# Mutations at the interface of a minibinder and a Bifidobacterium endonuclease

The target was an endonuclease from Bifidobacterium, possibly a single domain of it.

Target sequence: MSNNPRYQHVNRERQRQRWKAQALPCAICGQAIDYTLKAPHPYSFVIDEIIPLKHGGTLTYDNQEPAHWWCNRIKSTHSLTWARHKVHELIQQNKAPQHHNEHTTTPIAPSHWFN

Starting minibinder sequence: MKILTYEELRKLSDEEKAEYREELKDPKAAIDVFKANVAQQKDWGFNVNSKEMFRIFVDGLKELINKELGDLGIKFTEEDLEELLQ

Predicted complex (target, then binder):
């Protein structure tokens, strides 16, 4: 592995550790993240680029938020507002993936996410 | 070929990944690997309400695997997606 690929890998891992240390919930669904889960578990942690890279978003902290992998997959290249609405609909329809440990729902997403 | 989940696949050495990539050029082998990864997610209770949402999720798995192995160029037909849903 060249210094550039290894150095790039370490930089992304530092971003991940910074987010994990904050222990924030998923920015899309509002539920807690178990940061020990690994991809491709639906509830594993990913960094969501708020403005997708495809639409000119950057890989900087000001364009990042933590999310569950399944929520991020639903968001895709859509806006955060659209993704929050769509994920909320799926949850209301009882179509969200089952959490591995069957954790209770926490925390309650702010109501302004569901305009 | 040995059917690996994504977690097992990313632990391979670069040489092992290159060998695995060559085997996945066979569309049947690619389908089998994706079936195993889809089955693992069903064990976690993942359920989606449409084929479109399922395709989004399969594309996400494909992106994860392509990131580890390099672009495989795999394109799933509608028949392939039906097989993955089983």
């Amino acid at each position: 592995m060249s210094n550039n690929p290894r150095y790039q890998h370490v930089n992304r891992e530092r971003q991940r550790q910074r987010w994990k240390a904050q222990a924030l919930p998923c920015a899309i669904c509002g539920q807690a993240i178990d940061y020990t889960l690994k991809a491709p578990h639906p509830y594993s942690f990913v960094i969501d680029e708020i403005i997708p890279l495809k639409h000119g978003g950057t890989l900087t902290y000001d364009n990042q938020e933590p999310a569950h992998w399944w929520c991020n997959r639903i968001k895709s290249t859509h806006s955060l507002t659209w993704a929050r609405h769509k994920v909320h609909e799926l949850i209301q329809q009882n179509k969200a993936p089952q959490h591995h440990n069957e954790h209770t729902t926490t925390p309650i997403a702010p109501s302004h996410w569901f305009n | 070929m040995k059917i690996l989940t994504y977690e097992e696949l990313r632990k391979l050495s670069d040489e092992e990944k290159a060998e695995y990539r060559e085997e996945l050029k066979d569309p049947k082998a690619a389908i089998d690997v994706f079936k195993a990864n889809v089955a693992q997610q069903k064990d976690w209770g993942f359920n989606v309400n449409s084929k479109e949402m399922f395709r989004i999720f399969v594309d996400g798995l494909k992106e994860l695997i392509n990131k580890e192995l390099g672009d495989l160029g795999i394109k799933f037909t509608e028949e392939d997606l039906e097989e993955l849903l089983q």

All structures and binding effects described here were computed, and none was measured.

## Helix 4 and the target's R73

The first candidate changed G to V at position 60, in helix 4 of the binder, where glycine grazed the target's W69 and R73. Its predicted binding fell far short of the current lead, the starting design. No reliable pose emerged. Glycine lets a helix approach a surface closely, so the branched valine probably lacked room.

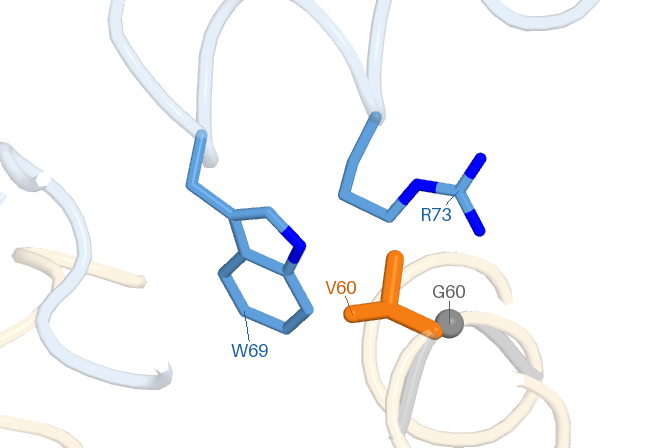
G to V at position 60, overlaid on the earlier pose, with the old residue in gray, the new one in orange and target W69 and R73 in blue. Each close-up shows one of several predicted models, with close polar atoms joined by dashes; the description keeps to bonds found in a majority of the models.

The mutation E to R at position 63 reversed the charge of a helix 4 residue that formed a salt bridge with target R73. Predicted binding held, and the lead was unchanged. The two arginines now sat close together, while binder Q41 gained packing against target P40, binder I56 reached target R73, and binder F57 left target W70. Either the salt bridge contributed little or the new packing offset its loss.

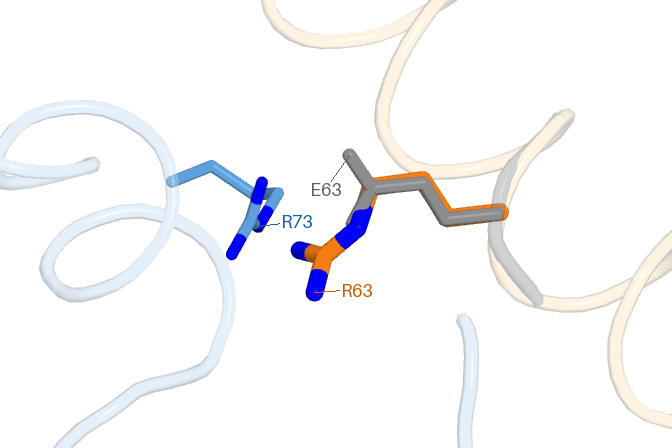
E to R at position 63, with target R73.

## Around the target's P40 loop and W69

The next candidate combined Y to R at position 6 with G to Q at position 45. The tyrosine, in helix 1, rested against target A39 and P40, and the loop glycine lightly contacted target Q98. So mutated, the binder was expected to bind less strongly. Its placement was uncertain, and either losing the ring or crowding the loop could have been responsible.

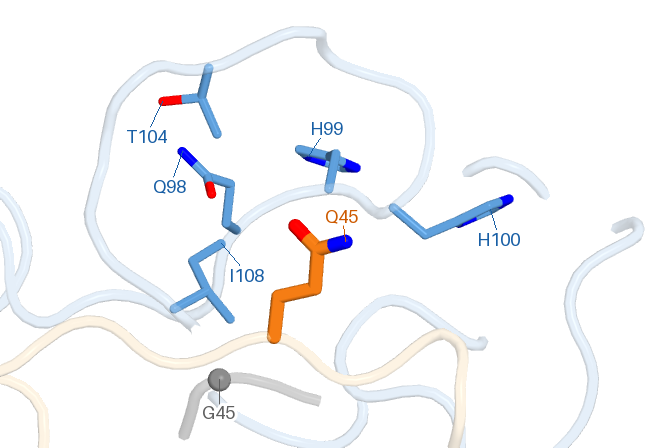
G to Q at position 45, with target Q98, H99, H100, T104 and I108.

Y to Q at position 6 was paired with F to H at position 46, a loop site that lay against target P42 and P97. Affinity was estimated to be far lower than that of the current lead, and no dependable pose was found. Aromatic rings pack well against proline, and making both sites more polar may have weakened that packing.

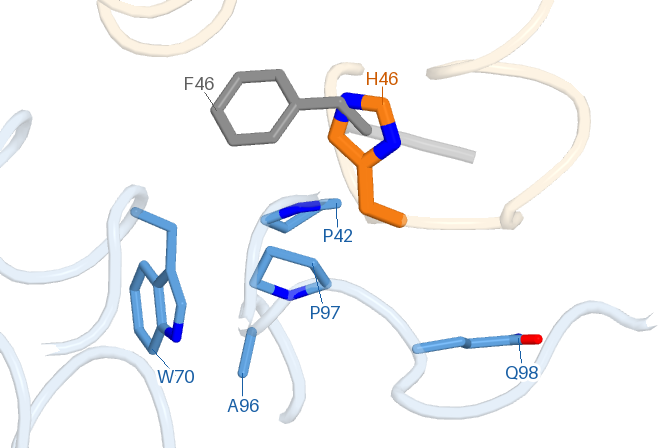
F to H at position 46, with target P42, W70, A96, P97 and Q98.

L to Q at position 61 replaced a helix 4 leucine that touched target P40 and W69. The mutation was predicted to be highly detrimental to binding. The binder could not be placed reliably, perhaps because an amide between two largely nonpolar rings would give up water without finding good hydrogen bond partners.

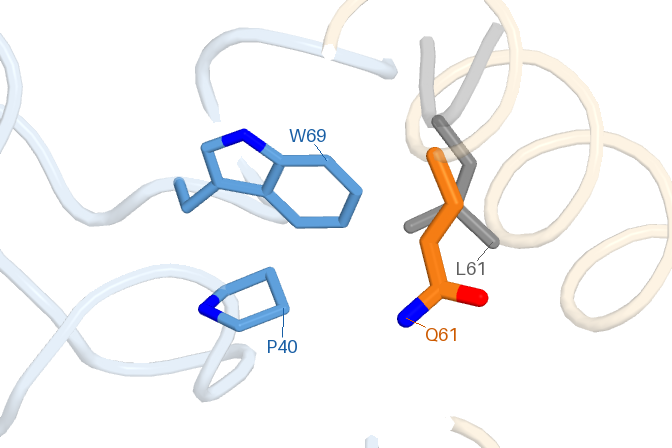
L to Q at position 61, with target P40 and W69.

In helix 3, Q to A at position 41 came with W to Y at position 44. The glutamine made a hydrogen bond to the backbone of target P40, and the tryptophan covered target P40, H41 and P42. Predicted binding paralleled the current lead, which was retained. In a shifted pose, the alanine had no lasting contact, the tyrosine touched only H41, and binder M53 reached target P97. The remaining aromatic ring and the new contact may have compensated.

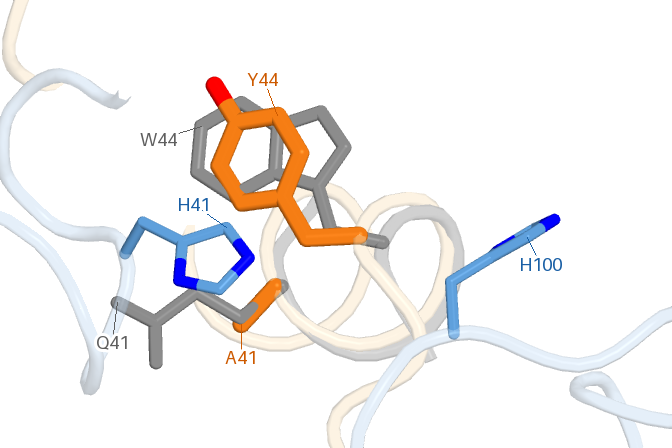
Q to A at position 41 and W to Y at position 44, with target H41 and H100 and the old binder overlaid on the new pose.

Another candidate made Q to I at position 41 and G to L at position 45, residues that faced target P40 and Q98 respectively. Computed binding worsened sharply, leaving no trustworthy pose. The previous candidate had tolerated losing the glutamine's hydrogen bond, so added bulk at one or both sites seemed the likelier cause.

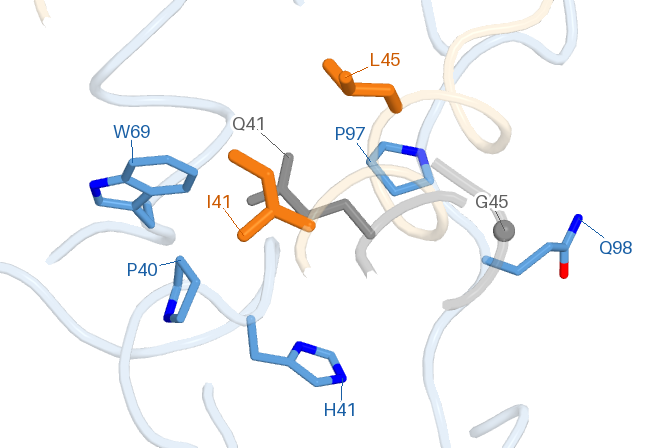
Q to I at position 41 and G to L at position 45, overlaid on the earlier pose, with target P40, H41, W69, P97 and Q98.

G to E at position 60 put an acid where glycine had skimmed target W69 and R73. This binder was expected to bind far less strongly, and its pose was unresolved. Although glutamate could in principle pair with R73, it fared like valine, again suggesting a shortage of space.

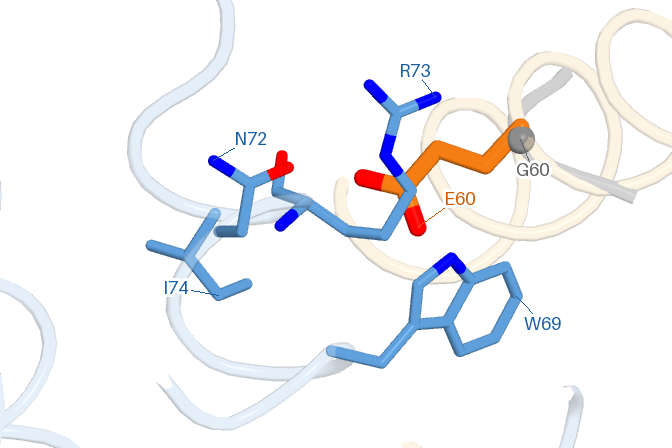
G to E at position 60, overlaid on the earlier pose, with target W69, N72, R73 and I74.

Q to E at position 41 was combined with L to F at position 61. Both original residues contacted target P40, and the leucine also met target W69. Estimated affinity was far below that of the current lead, with no reliable pose. A charged glutamate side chain cannot donate a hydrogen bond, and phenylalanine might have overfilled the leucine's space, but the two effects could not be separated.

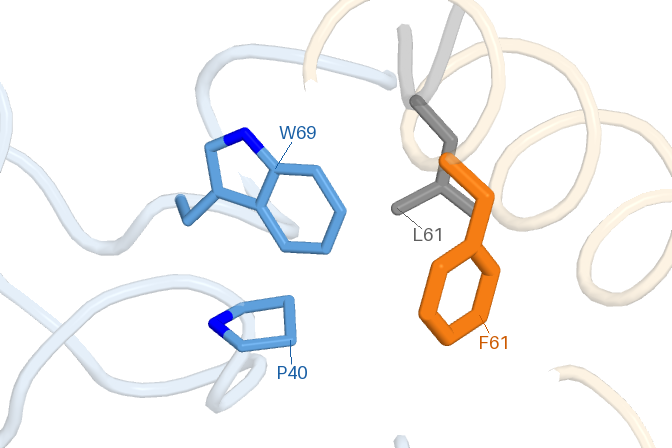
L to F at position 61, with target P40 and W69.

F to M at position 46 removed the ring beside target P42 and P97, while G to Q at position 60 added a side chain near target W69 and R73. Together they were predicted to be very harmful to binding, and the binder's placement was uncertain. The other results at position 60 made glutamine a plausible cause, leaving methionine's effect unknown.

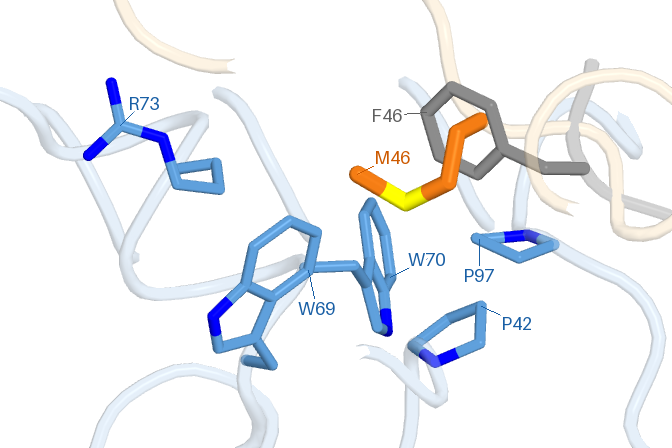
F to M at position 46, with target P42, W69, W70, R73 and P97.

Y to S at position 6, made alone, shortened the side chain lying against target A39 and P40. This candidate underperformed the current lead in predicted binding. No pose could be trusted, but serine was probably too small and polar to replace the ring's packing.

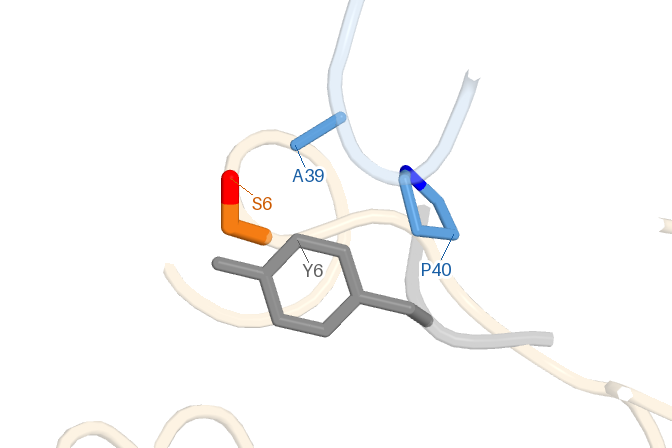
Y to S at position 6, overlaid on the earlier pose, with target A39 and P40.

## The target's R16 and K95 regions

K to E at position 67 reversed a positive charge in helix 4 that sat near target R16. Predicted binding improved, and this candidate became the current lead. The pose shifted, bringing the glutamate against target N4 and binder I56 against target R73. No salt bridge to R16 appeared, so relief of repulsion was a likelier explanation than charge pairing.

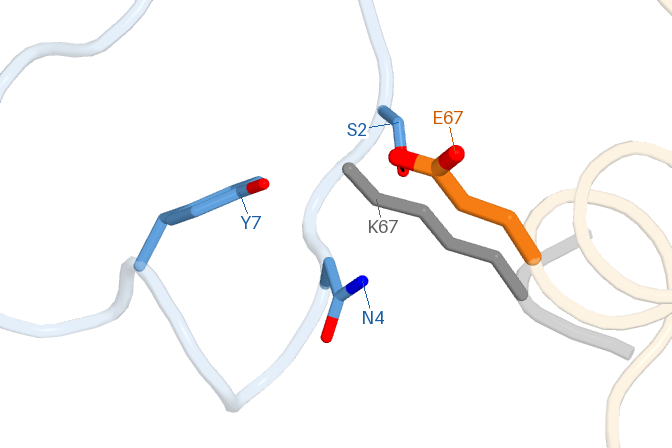
K to E at position 67, with target S2, N4 and Y7.

On that background, Y to F at position 6 was joined by S to D at position 50. The tyrosine had contacted target A39 and P40, whereas the loop serine had no consistent partner. The resulting binder was expected to bind more strongly, and both mutations were carried forward. After a shift in pose, the phenylalanine retained packing against P40 and the aspartate formed a salt bridge with target K95. The bridge was a plausible source of the gain, though this pair could not establish that.

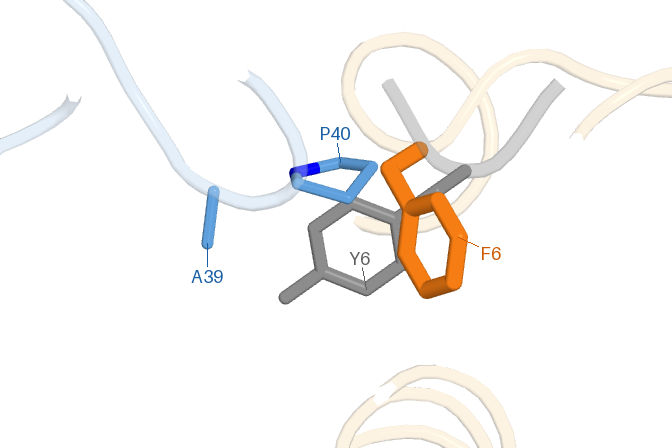
Y to F at position 6, with target A39 and P40.

N to Q at position 47 lengthened a loop residue with no stable target contact. Affinity was estimated to be lower than that of the current lead, so asparagine stayed. The pose moved, the glutamine's backbone formed a hydrogen bond with that of target Q98, and binder F46 gained target H41 and H99. However, binder W44 lost target P42, and the rearrangement may have cost more than the added contacts returned.

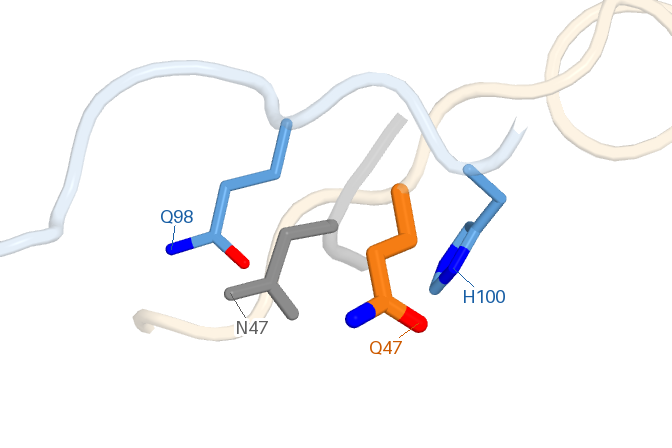
N to Q at position 47, with target Q98 and H100 and the old binder overlaid on the new pose.

## Helices 3 and 4 and their connecting loop

F to N at position 57 replaced a helix 4 ring that leaned on target W69. The mutation was predicted to benefit binding and entered the current lead. The asparagine only brushed W69, while binder Q41 now packed against it. Removing the ring may have let the surfaces settle together, although the contacts did not fully explain the gain.

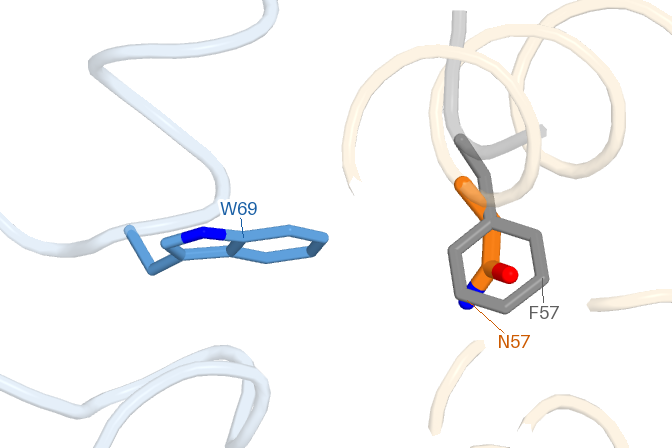
F to N at position 57, with target W69.

L to K at position 64 introduced a charge at a helix 4 site that now rested on target A39 and P40. Predicted binding fell far behind the current lead. In a shifted pose, the lysine lay against target W69, and both it and binder R10 approached target R16. Binder F6 and E7 gained packing, but binder D50 lost target K95 and R10 lost its hydrogen bond to the A39 backbone. Repulsion and lost nonpolar packing probably both contributed.

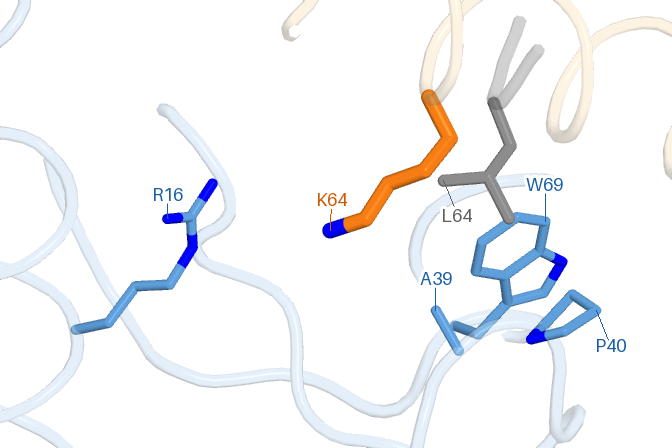
L to K at position 64, with target R16, A39, P40 and W69.

D to S at position 50 restored the original serine in place of the aspartate paired with target K95. Modelled binding worsened greatly, so aspartate was kept. Serine found no steady partner and the pose shifted. Binder E7 gained a salt bridge with target K38, but binder R10, Q41 and G45 lost contacts with target A39, W69 and Q98 respectively. This single mutation isolated the aspartate's value and suggested that its bridge helped position the whole binder.

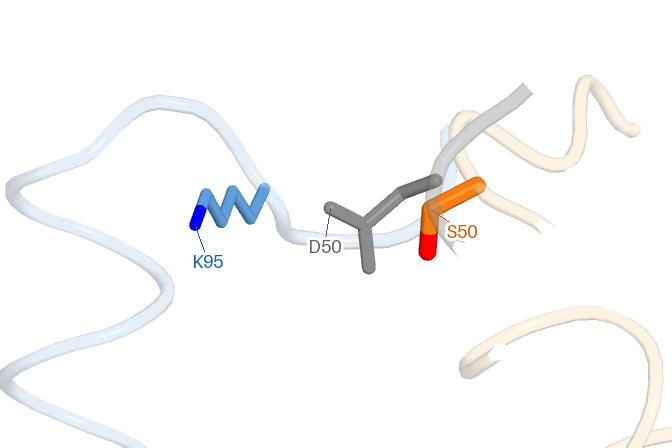
D to S at position 50, with target K95.

L to F at position 64 enlarged the nonpolar side chain against target A39 and P40. The binder was expected to bind about as strongly, and the lead kept leucine. Phenylalanine preserved both contacts, and binder L61 gained target W69. Compared with lysine, this suggested that nonpolar character mattered more here than exact shape.

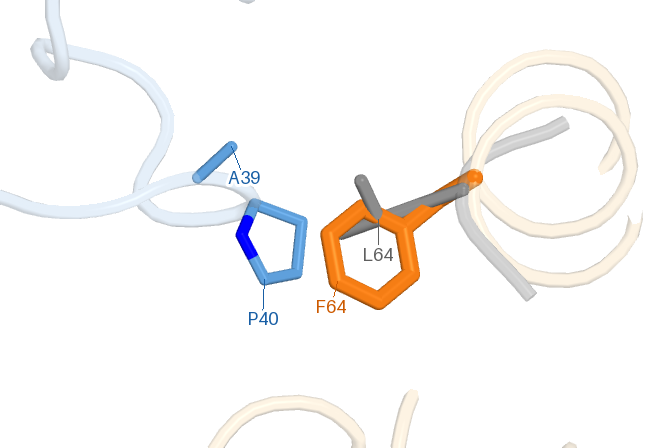
L to F at position 64, with target A39 and P40.

W to L at position 44 removed the helix 3 indole spanning target P40, H41 and P42. Estimated affinity was far lower than that of the current lead. Leucine reached only H41, and binder R10 lost its hydrogen bond to target A39. Tyrosine had also touched only H41 yet was tolerated, so an aromatic face may have mattered, although that candidate had a different background and a second mutation.

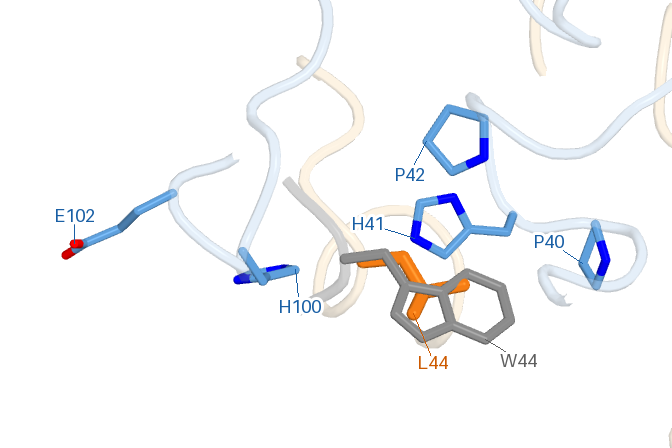
W to L at position 44, with target P40, H41, P42, H100 and E102.

## The whole interface

The best design carried Y to F at position 6, S to D at position 50, F to N at position 57 and K to E at position 67. It was predicted to bind far better than the start, with a confidently modelled interface.

Final sequence: MKILTFEELRKLSDEEKAEYREELKDPKAAIDVFKANVAQQKDWGFNVNDKEMFRINVDGLKELINEELGDLGIKFTEEDLEELLQ

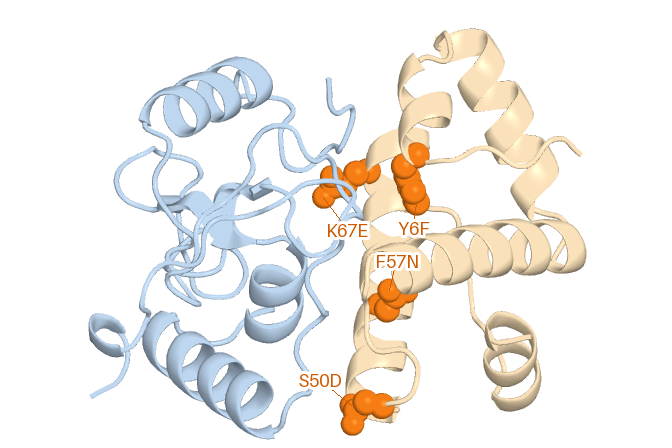
The final complex, with the target in pale blue, the binder in pale orange and side chains that differ from the start as orange spheres.

The predictions favored nonpolar coverage of the target's loop from A39 to P42, with aromatic rings at binder positions 6 and 44, leucine at 61, and leucine or phenylalanine at 64. Binder Q41, G45 and F46 also contacted the target, but none was mutated alone. Around this patch, the predictions preferred aspartate at 50 to pair with target K95, glutamate over lysine at 67, and asparagine over phenylalanine at 57, while position 63 accepted either charge. They argued against replacing glycine at 60, putting polar side chains at 6 or 61, using leucine at 44, or bringing positive charge near target R16.